The target was a WXG100 family type VII secretion target from an unclassified Streptomyces.

Target sequence: MGAFSKFLGTPEERAEHVADRMDDAVDSLKHGDRPAAEATWRDINYDFDADERAGGRSIFARRHGI

Starting antibody Fv, with VH and VL each numbered sequentially: VH: QVQLVQSGAEVKKPGSSVKVSCKASGYTFTLASINWVRQAPGQGLEWMGRIDPSDGYTDYNGKFKGRVTITADKSTSTAYMELSSLRSEDTAVYYCARGPMRDEPQAYWGQGTLVTVSS VL: DIVMTQTPLSLPVTPGEPASISCRSSKSLDDVFGVADIYWYLQKPGQSPQLLIYQISNRASGVPDRFSGSGSGTDFTLKISRVEAEDVGVYYCAQRSFISATFGGGTKVEIK

Predicted structure:
Amino acid sequence: MGAFSKFLGTPEERAEHVADRMDDAVDSLKHGDRPAAEATWRDINYDFDADERAGGRSIFARRHGI
Amino acid sequence: QVQLVQSGAEVKKPGSSVKVSCKASGYTFTLASINWVRQAPGQGLEWMGRIDPSDGYTDYNGKFKGRVTITADKSTSTAYMELSSLRSEDTAVYYCARGPMRDEPQAYWGQGTLVTVSS
Amino acid sequence: DIVMTQTPLSLPVTPGEPASISCRSSKSLDDVFGVADIYWYLQKPGQSPQLLIYQISNRASGVPDRFSGSGSGTDFTLKISRVEAEDVGVYYCAQRSFISATFGGGTKVEIK
Repeated sequence: MGAFSKFLGTPEERAEHVADRMDDAVDSLKHGDRPAAEATWRDINYDFDADERAGGRSIFARRHGI
Repeated sequence: QVQLVQSGAEVKKPGSSVKVSCKASGYTFTLASINWVRQAPGQGLEWMGRIDPSDGYTDYNGKFKGRVTITADKSTSTAYMELSSLRSEDTAVYYCARGPMRDEPQAYWGQGTLVTVSS
Repeated sequence: DIVMTQTPLSLPVTPGEPASISCRSSKSLDDVFGVADIYWYLQKPGQSPQLLIYQISNRASGVPDRFSGSGSGTDFTLKISRVEAEDVGVYYCAQRSFISATFGGGTKVEIK
């Protein structure tokens, strides 16, 4: 567990949690609440390390066909 | 096999509107965003916007804000891009595109639709 | 509001030789709201663009392994280990996120 990781689990499980948080930010955007979405993105940067965020970005992009 | 098939070329007058269609097949339409990208003659690629077909959520390039409307019809697996208040500089080939999905690391582009705006 | 700067603008190559194309973003990927990543496309003459590389370094299905992508921060590179005649066309990098995309200006690769 890195100093910035708040979740126990395999690297894949941790990346999935990041992607789920990114989906939360998308939900906020879809409800017209950009400040909430931006707050969630800041939380992701604070709560997860670079490897977890990279894994999460990959899962998130594939979920949304980006 | 995934395909994106676009409507045919159009010749339009300045001030009018154009609506280009993009019919998707070979995958579940609601699982991936459809992006619209244009290319003026001799120029590079320019992203116009996207739609999430599952719920109709859209994002637009601010350059086009107010002139572009992107929609999707789940029942026909078809996305649409409408550009209003056409100008001569809107003459371009308009593409729709779908990015990679989980378990399918490939993107697909339509064949392009030439829109010519001339007086 | 990310600007993608692509160099060179034109890249004449001899078949069999390596080629390298650079793409620089105005912001680090971690600084981009909406989860940004880097994609590379090839547009062959008279054709629609095709995806070569997604998410910095992953080859799209069917793309030969002579194509590779790399980079971090603001600096990204597409390499072709041995250019073939079929590789001619215009190469574009793009930053793509959930809420936006921005293409680089393109690099025309041609046989000299």

All structures and binding outcomes here were predicted by computer, not measured.

The first variant, VL Y39->F/VL S97->R, seemed to hurt predicted binding. VL Y39, in CDR-L1, had rested against the target's terminal I66 and hydrogen-bonded to its backbone, while VL S97 in CDR-L3 only grazed that residue. The variant could not be placed reliably on the target. The missing tyrosine hydroxyl was a plausible cause, but so was the bulky new arginine.

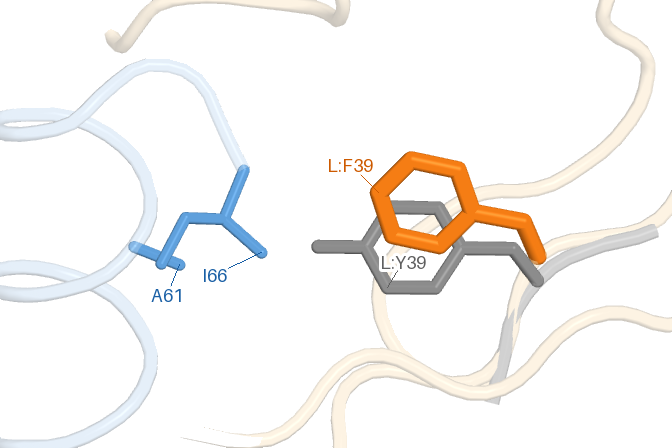
VL Y39->F, overlaid on the earlier design's pose near target A61 and I66, with the old side chain gray, the new one orange and target residues blue. Here and below, any dashes link polar atoms that lie close in one sampled model; the text counts only contacts that most of the models share.

For VL V35->S/VL F98->W, the computed consequence was a gain in binding. The CDR-L1 serine gave up the valine's packing against target M22, W41, R57 and F60. In CDR-L3, tryptophan kept target V26, F60 and I66 and exchanged H64 for L29 and K30. VL I99 also reached target L29, while VL F33 left R34. The broader ring probably covered this largely nonpolar patch better, although the swaps were not tested apart. This variant became the current lead.

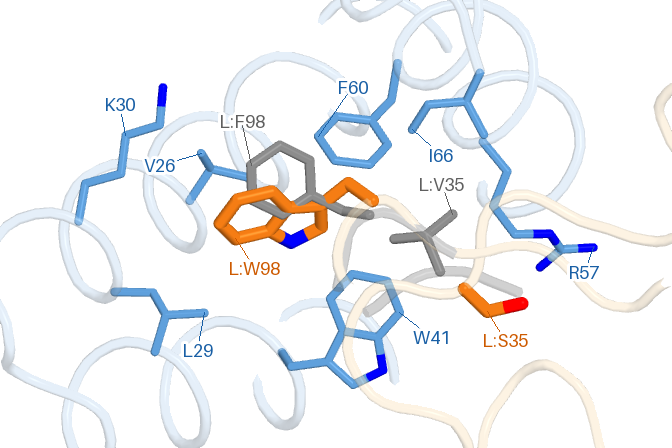
VL F98->W and VL V35->S with target V26, L29, K30, W41, R57, F60 and I66.

The binder carrying VL F33->Y/VL D37->E, both in CDR-L1, underperformed the current lead in modelled binding. Glutamate preserved the aspartate's salt bridge to target R57. Tyrosine, however, held only target W41, where phenylalanine had also covered L29 and A37, suggesting that a hydroxyl sat poorly on that nonpolar surface. Neither swap was kept.

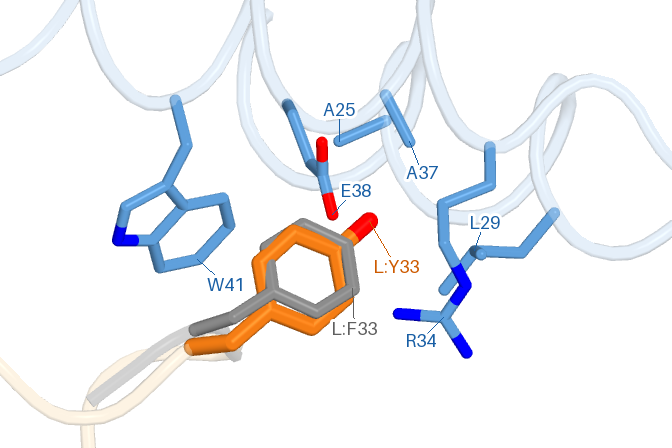
VL F33->Y among target A25, L29, R34, A37, E38 and W41.

Predicted binding worsened with VH A32->E/VL Y54->F. VH A32 in CDR-H1 had lain at the edge of target H64 and G65, and the framework residue VL Y54 had only brushed target R62. These faint contacts did not explain the loss, and the discarded variant gave no dependable structure to inspect.

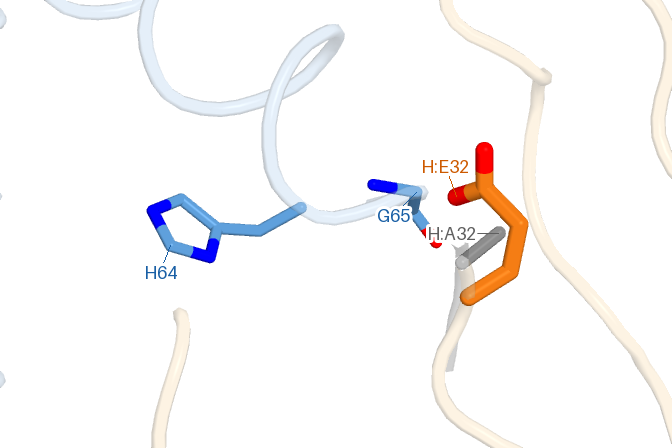
VH A32->E beside target H64 and G65.

According to the prediction, the VL G34->Y variant bound about as well as the current lead. The CDR-L1 glycine had scarcely reached target W41 and F60, whereas tyrosine packed against L29 and W41. At the same time, VL F33 and VL I99 both lost their hold on target L29, so the ring apparently traded existing contacts for its own. Glycine stayed.

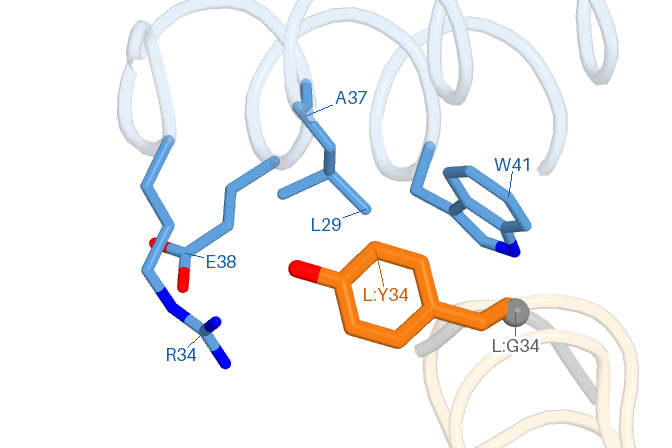
VL G34->Y with target L29, R34, A37, E38 and W41.

VH D55->A/VL W98->F appeared to weaken binding in the model and was dropped. VH D55, in CDR-H2, had lain against target K30 and formed a salt bridge that alanine could not make. The return to phenylalanine regained target H64 but surrendered L29 and K30, and VL I99 also slipped off L29. Both swaps thus withdrew contacts from the same lysine, and either could have been costly.

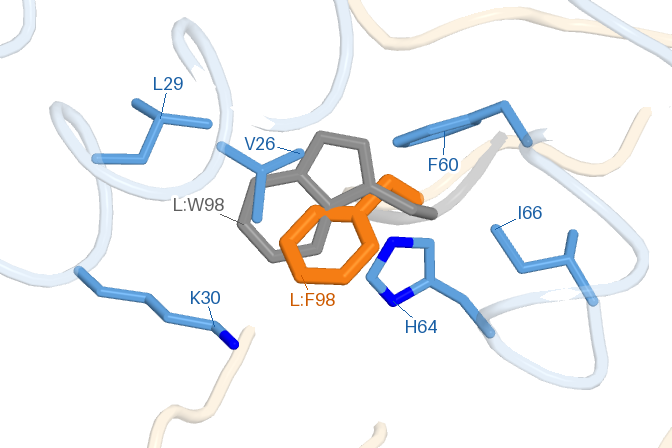
VL W98->F with target V26, L29, K30, F60, H64 and I66.

The expected effect of VH P100->I/VL G34->S on complex formation was a loss. In CDR-H3, proline's packing against target R62 gave way to a main-chain hydrogen bond with I66. The serine found no lasting partner, and VL I99 left target L29. VH R102 no longer sat near the like charge of target R63, but any relief was evidently too small, and the current lead stood.

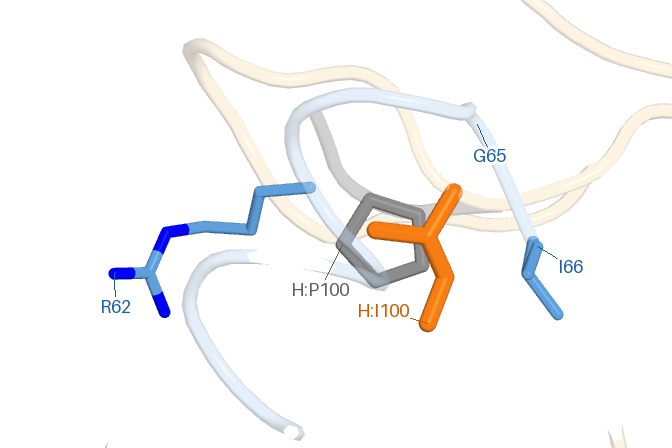
VH P100->I near target R62, G65 and I66.

With VH G99->T/VL R96->S, the binder fell far short of the current lead in predicted binding. VH G99 in CDR-H3 had bonded backbone to backbone with target G65, and VL R96 in CDR-L3 had supported the adjacent I66. No trustworthy pose emerged. A branched threonine may have crowded the target's tail, while a short serine may have left it unsupported. Both swaps were set aside.

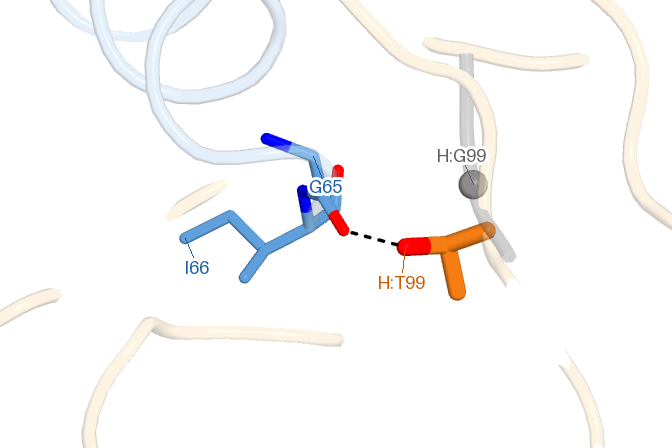
VH G99->T next to target G65 and I66.

Computed binding declined with VH Y57->F/VH P100->I, which was not carried forward. Phenylalanine in CDR-H2 lay against target K30 as tyrosine had. Isoleucine again exchanged packing on target R62 for a backbone bond to I66. The main-chain bonds from VH S33 to target H64 and from VH G99 to target G65 disappeared, as did the contact of VL I99 with target L29. Two losses sharing this swap hinted that the rigid proline helped to shape CDR-H3.

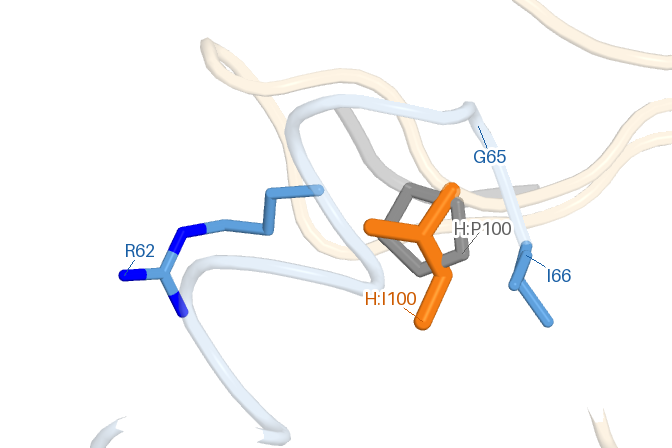
VH P100->I with R62, G65 and I66 of the target.

The prediction had the VH Y57->I variant binding far worse than the current lead. Tyrosine had packed against target K30, and with isoleucine the complex could no longer be modelled with confidence. Since phenylalanine had preserved that contact, a flat ring probably suited the lysine's long hydrocarbon stem better than a branched side chain. Tyrosine was retained.

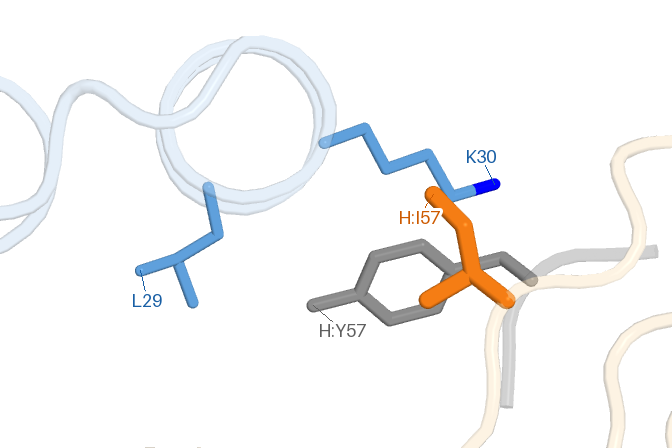
VH Y57->I beside target L29 and K30.

VH R98->E/VL G34->N seemed to harm modelled binding and was also rejected. The original residues had touched the target only lightly, and neither replacement made a steady contact. Yet the backbone bonds from VH S33, VH G99 and VH R102 to target H64, G65 and R62, respectively, were lost. Reversing a charge at the base of CDR-H3 may have shifted the loop, though a part for the asparagine could not be excluded.

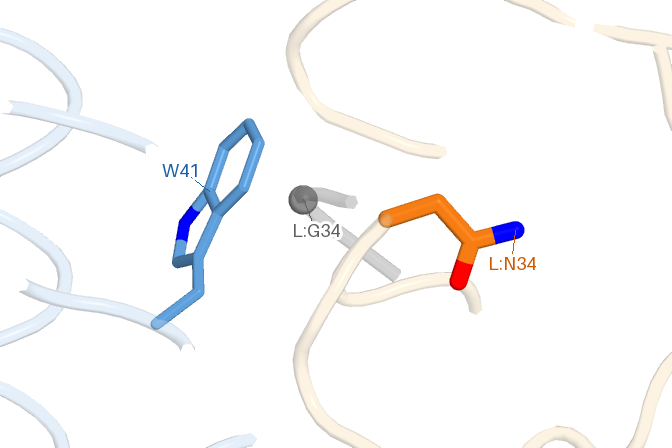
VL G34->N near target W41.

For VL R96->W, the predicted consequence was a large loss of binding. Arginine had packed against target I66, and tryptophan left no credible arrangement of the complex. Together with the earlier serine variant, this suggested a need for a long, flexible side chain, perhaps also for a positive charge near the target's C-terminus. Arginine remained in place.

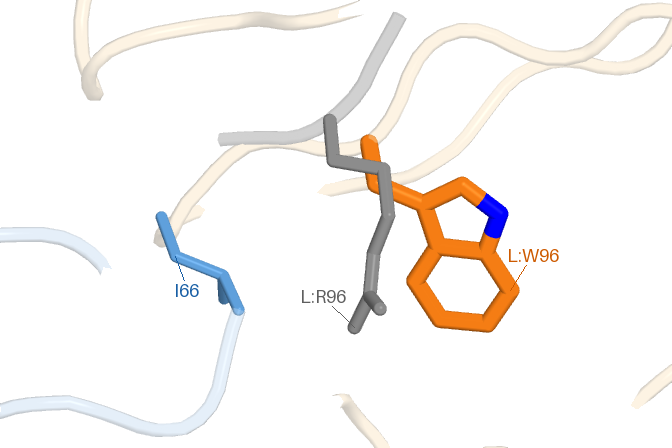
VL R96->W beside target I66.

The binder carrying VH L31->D/VL I99->L outperformed the current lead in computed binding and replaced it. Aspartate in CDR-H1 only skirted target R63 and H64, as leucine had, and the new CDR-L3 leucine touched target L29 more lightly than isoleucine. The contacts therefore did not account for the gain, although longer-range attraction between the aspartate and target R63 was conceivable.

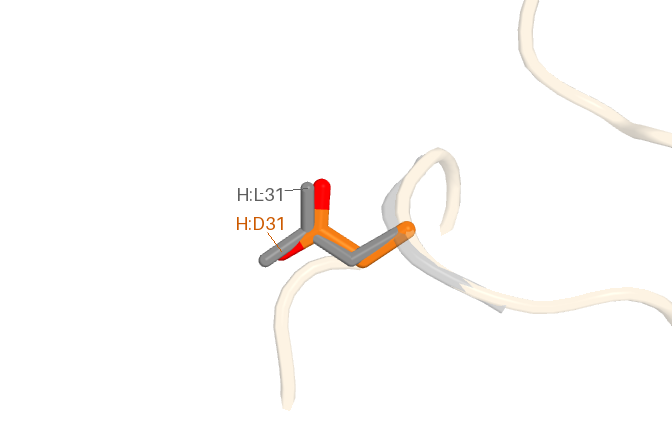
VH L31->D, with no target residue close enough to be drawn.

Predicted binding improved greatly with VL G34->L. Where glycine had hardly met the target, leucine packed against M22 and W41. VL D30 also gained a backbone hydrogen bond with target W41, and VL F33 reached target E38. Leucine appeared to fill a hydrophobic space without displacing its neighbours from target L29, as tyrosine had done; the small polar serine and asparagine had never settled there. This variant became the current lead.

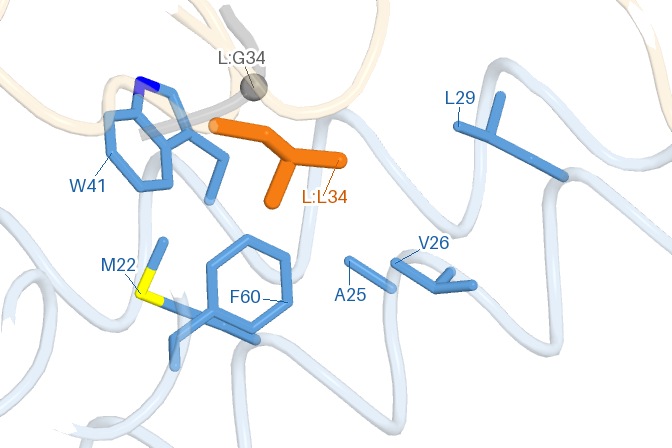
VL G34->L among target M22, A25, V26, L29, W41 and F60.

By the prediction, the VH G99->S/VL D37->N variant bound less well than the current lead. Asparagine abandoned the salt bridge and packing with target R57, instead resting on I66 and bonding to its backbone, to which VL Q55 also bonded. Serine lost the glycine's bond to target G65, and VH S33, VH D55 and VH Y57 lost contacts with target H64, K30 and L29, respectively. The added grip on target I66 apparently did not compensate, and neither swap was adopted.

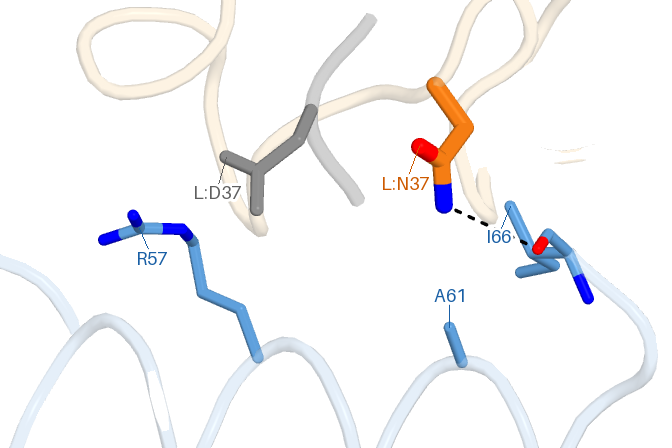
VL D37->N with target R57, A61 and I66.

VL D30->E/VL W98->F seemed to reduce predicted binding, leaving the current lead unchanged. VL D30 in CDR-L1 had formed salt bridges with target R53 and R57 and backbone hydrogen bonds with W41 and N45; the longer glutamate kept only R53. Phenylalanine again fell short of target L29 and K30. VL S35 gained packing against target W41 and R57, but VL L34 left M22, VL A36 left I66, and VL Q55 lost its bond to the R57 backbone. Both a rearranged CDR-L1 and the smaller ring may have contributed.

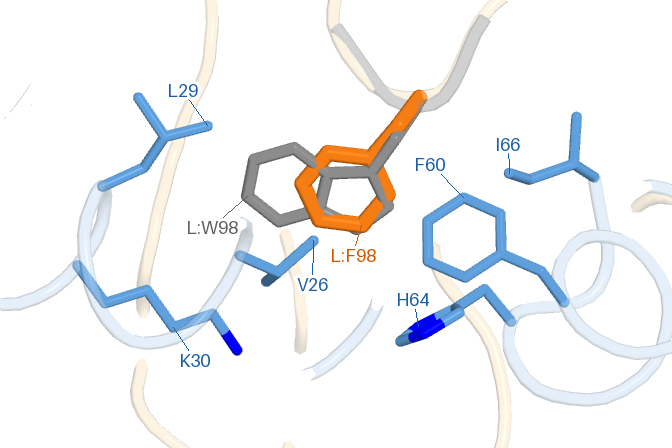
VL W98->F amid target V26, L29, K30, F60, H64 and I66.

The best design overall combined VH L31->D with VL G34->L/VL V35->S/VL F98->W/VL I99->L, and it was predicted to bind far better than the starting antibody, with a confidently modelled interface.

Final sequence: VH: QVQLVQSGAEVKKPGSSVKVSCKASGYTFTDASINWVRQAPGQGLEWMGRIDPSDGYTDYNGKFKGRVTITADKSTSTAYMELSSLRSEDTAVYYCARGPMRDEPQAYWGQGTLVTVSS VL: DIVMTQTPLSLPVTPGEPASISCRSSKSLDDVFLSADIYWYLQKPGQSPQLLIYQISNRASGVPDRFSGSGSGTDFTLKISRVEAEDVGVYYCAQRSWLSATFGGGTKVEIK

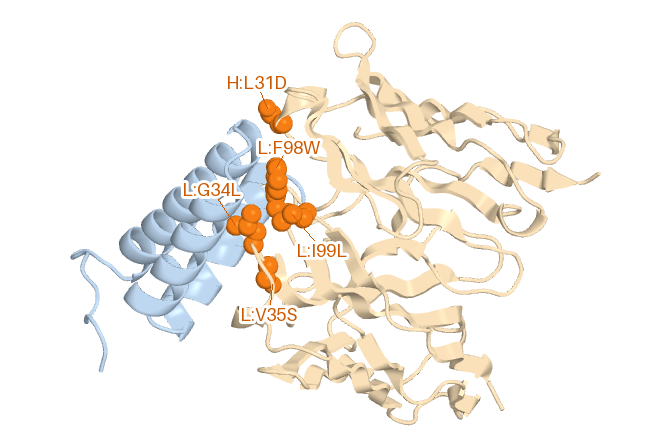
The whole final complex, with the target pale blue, the binder pale orange and side chains that differ from the start as orange spheres.

The predictions favored a binder that covered the nonpolar face of the target's helices. The clearest gain came from leucine at VL 34, against target M22 and W41. Paired swaps also pointed to phenylalanine at VL 33 and to tryptophan at VL 98, spanning target V26, L29, K30 and F60. Around this face, the favored design met positive charges with aspartates: VH D52 and VH D55 at target K30, flanked by the aromatic VH Y57, and VL D30 and VL D37 at the target's R53 and R57 patch. It held the target's tail through backbone bonds from VH S33 and a CDR-H3 containing VH G99 and VH P100, with VL Y39 and VL R96 against target I66.

The predictions argued most directly against isoleucine at VH 57 and tryptophan at VL 96. With less certainty, because those swaps came in pairs, they also disfavored altering VH 98 to 100, lengthening or neutralizing the salt-bridging aspartates, shrinking the ring at VL 98, removing the hydroxyl at VL 39, or adding one at VL 33.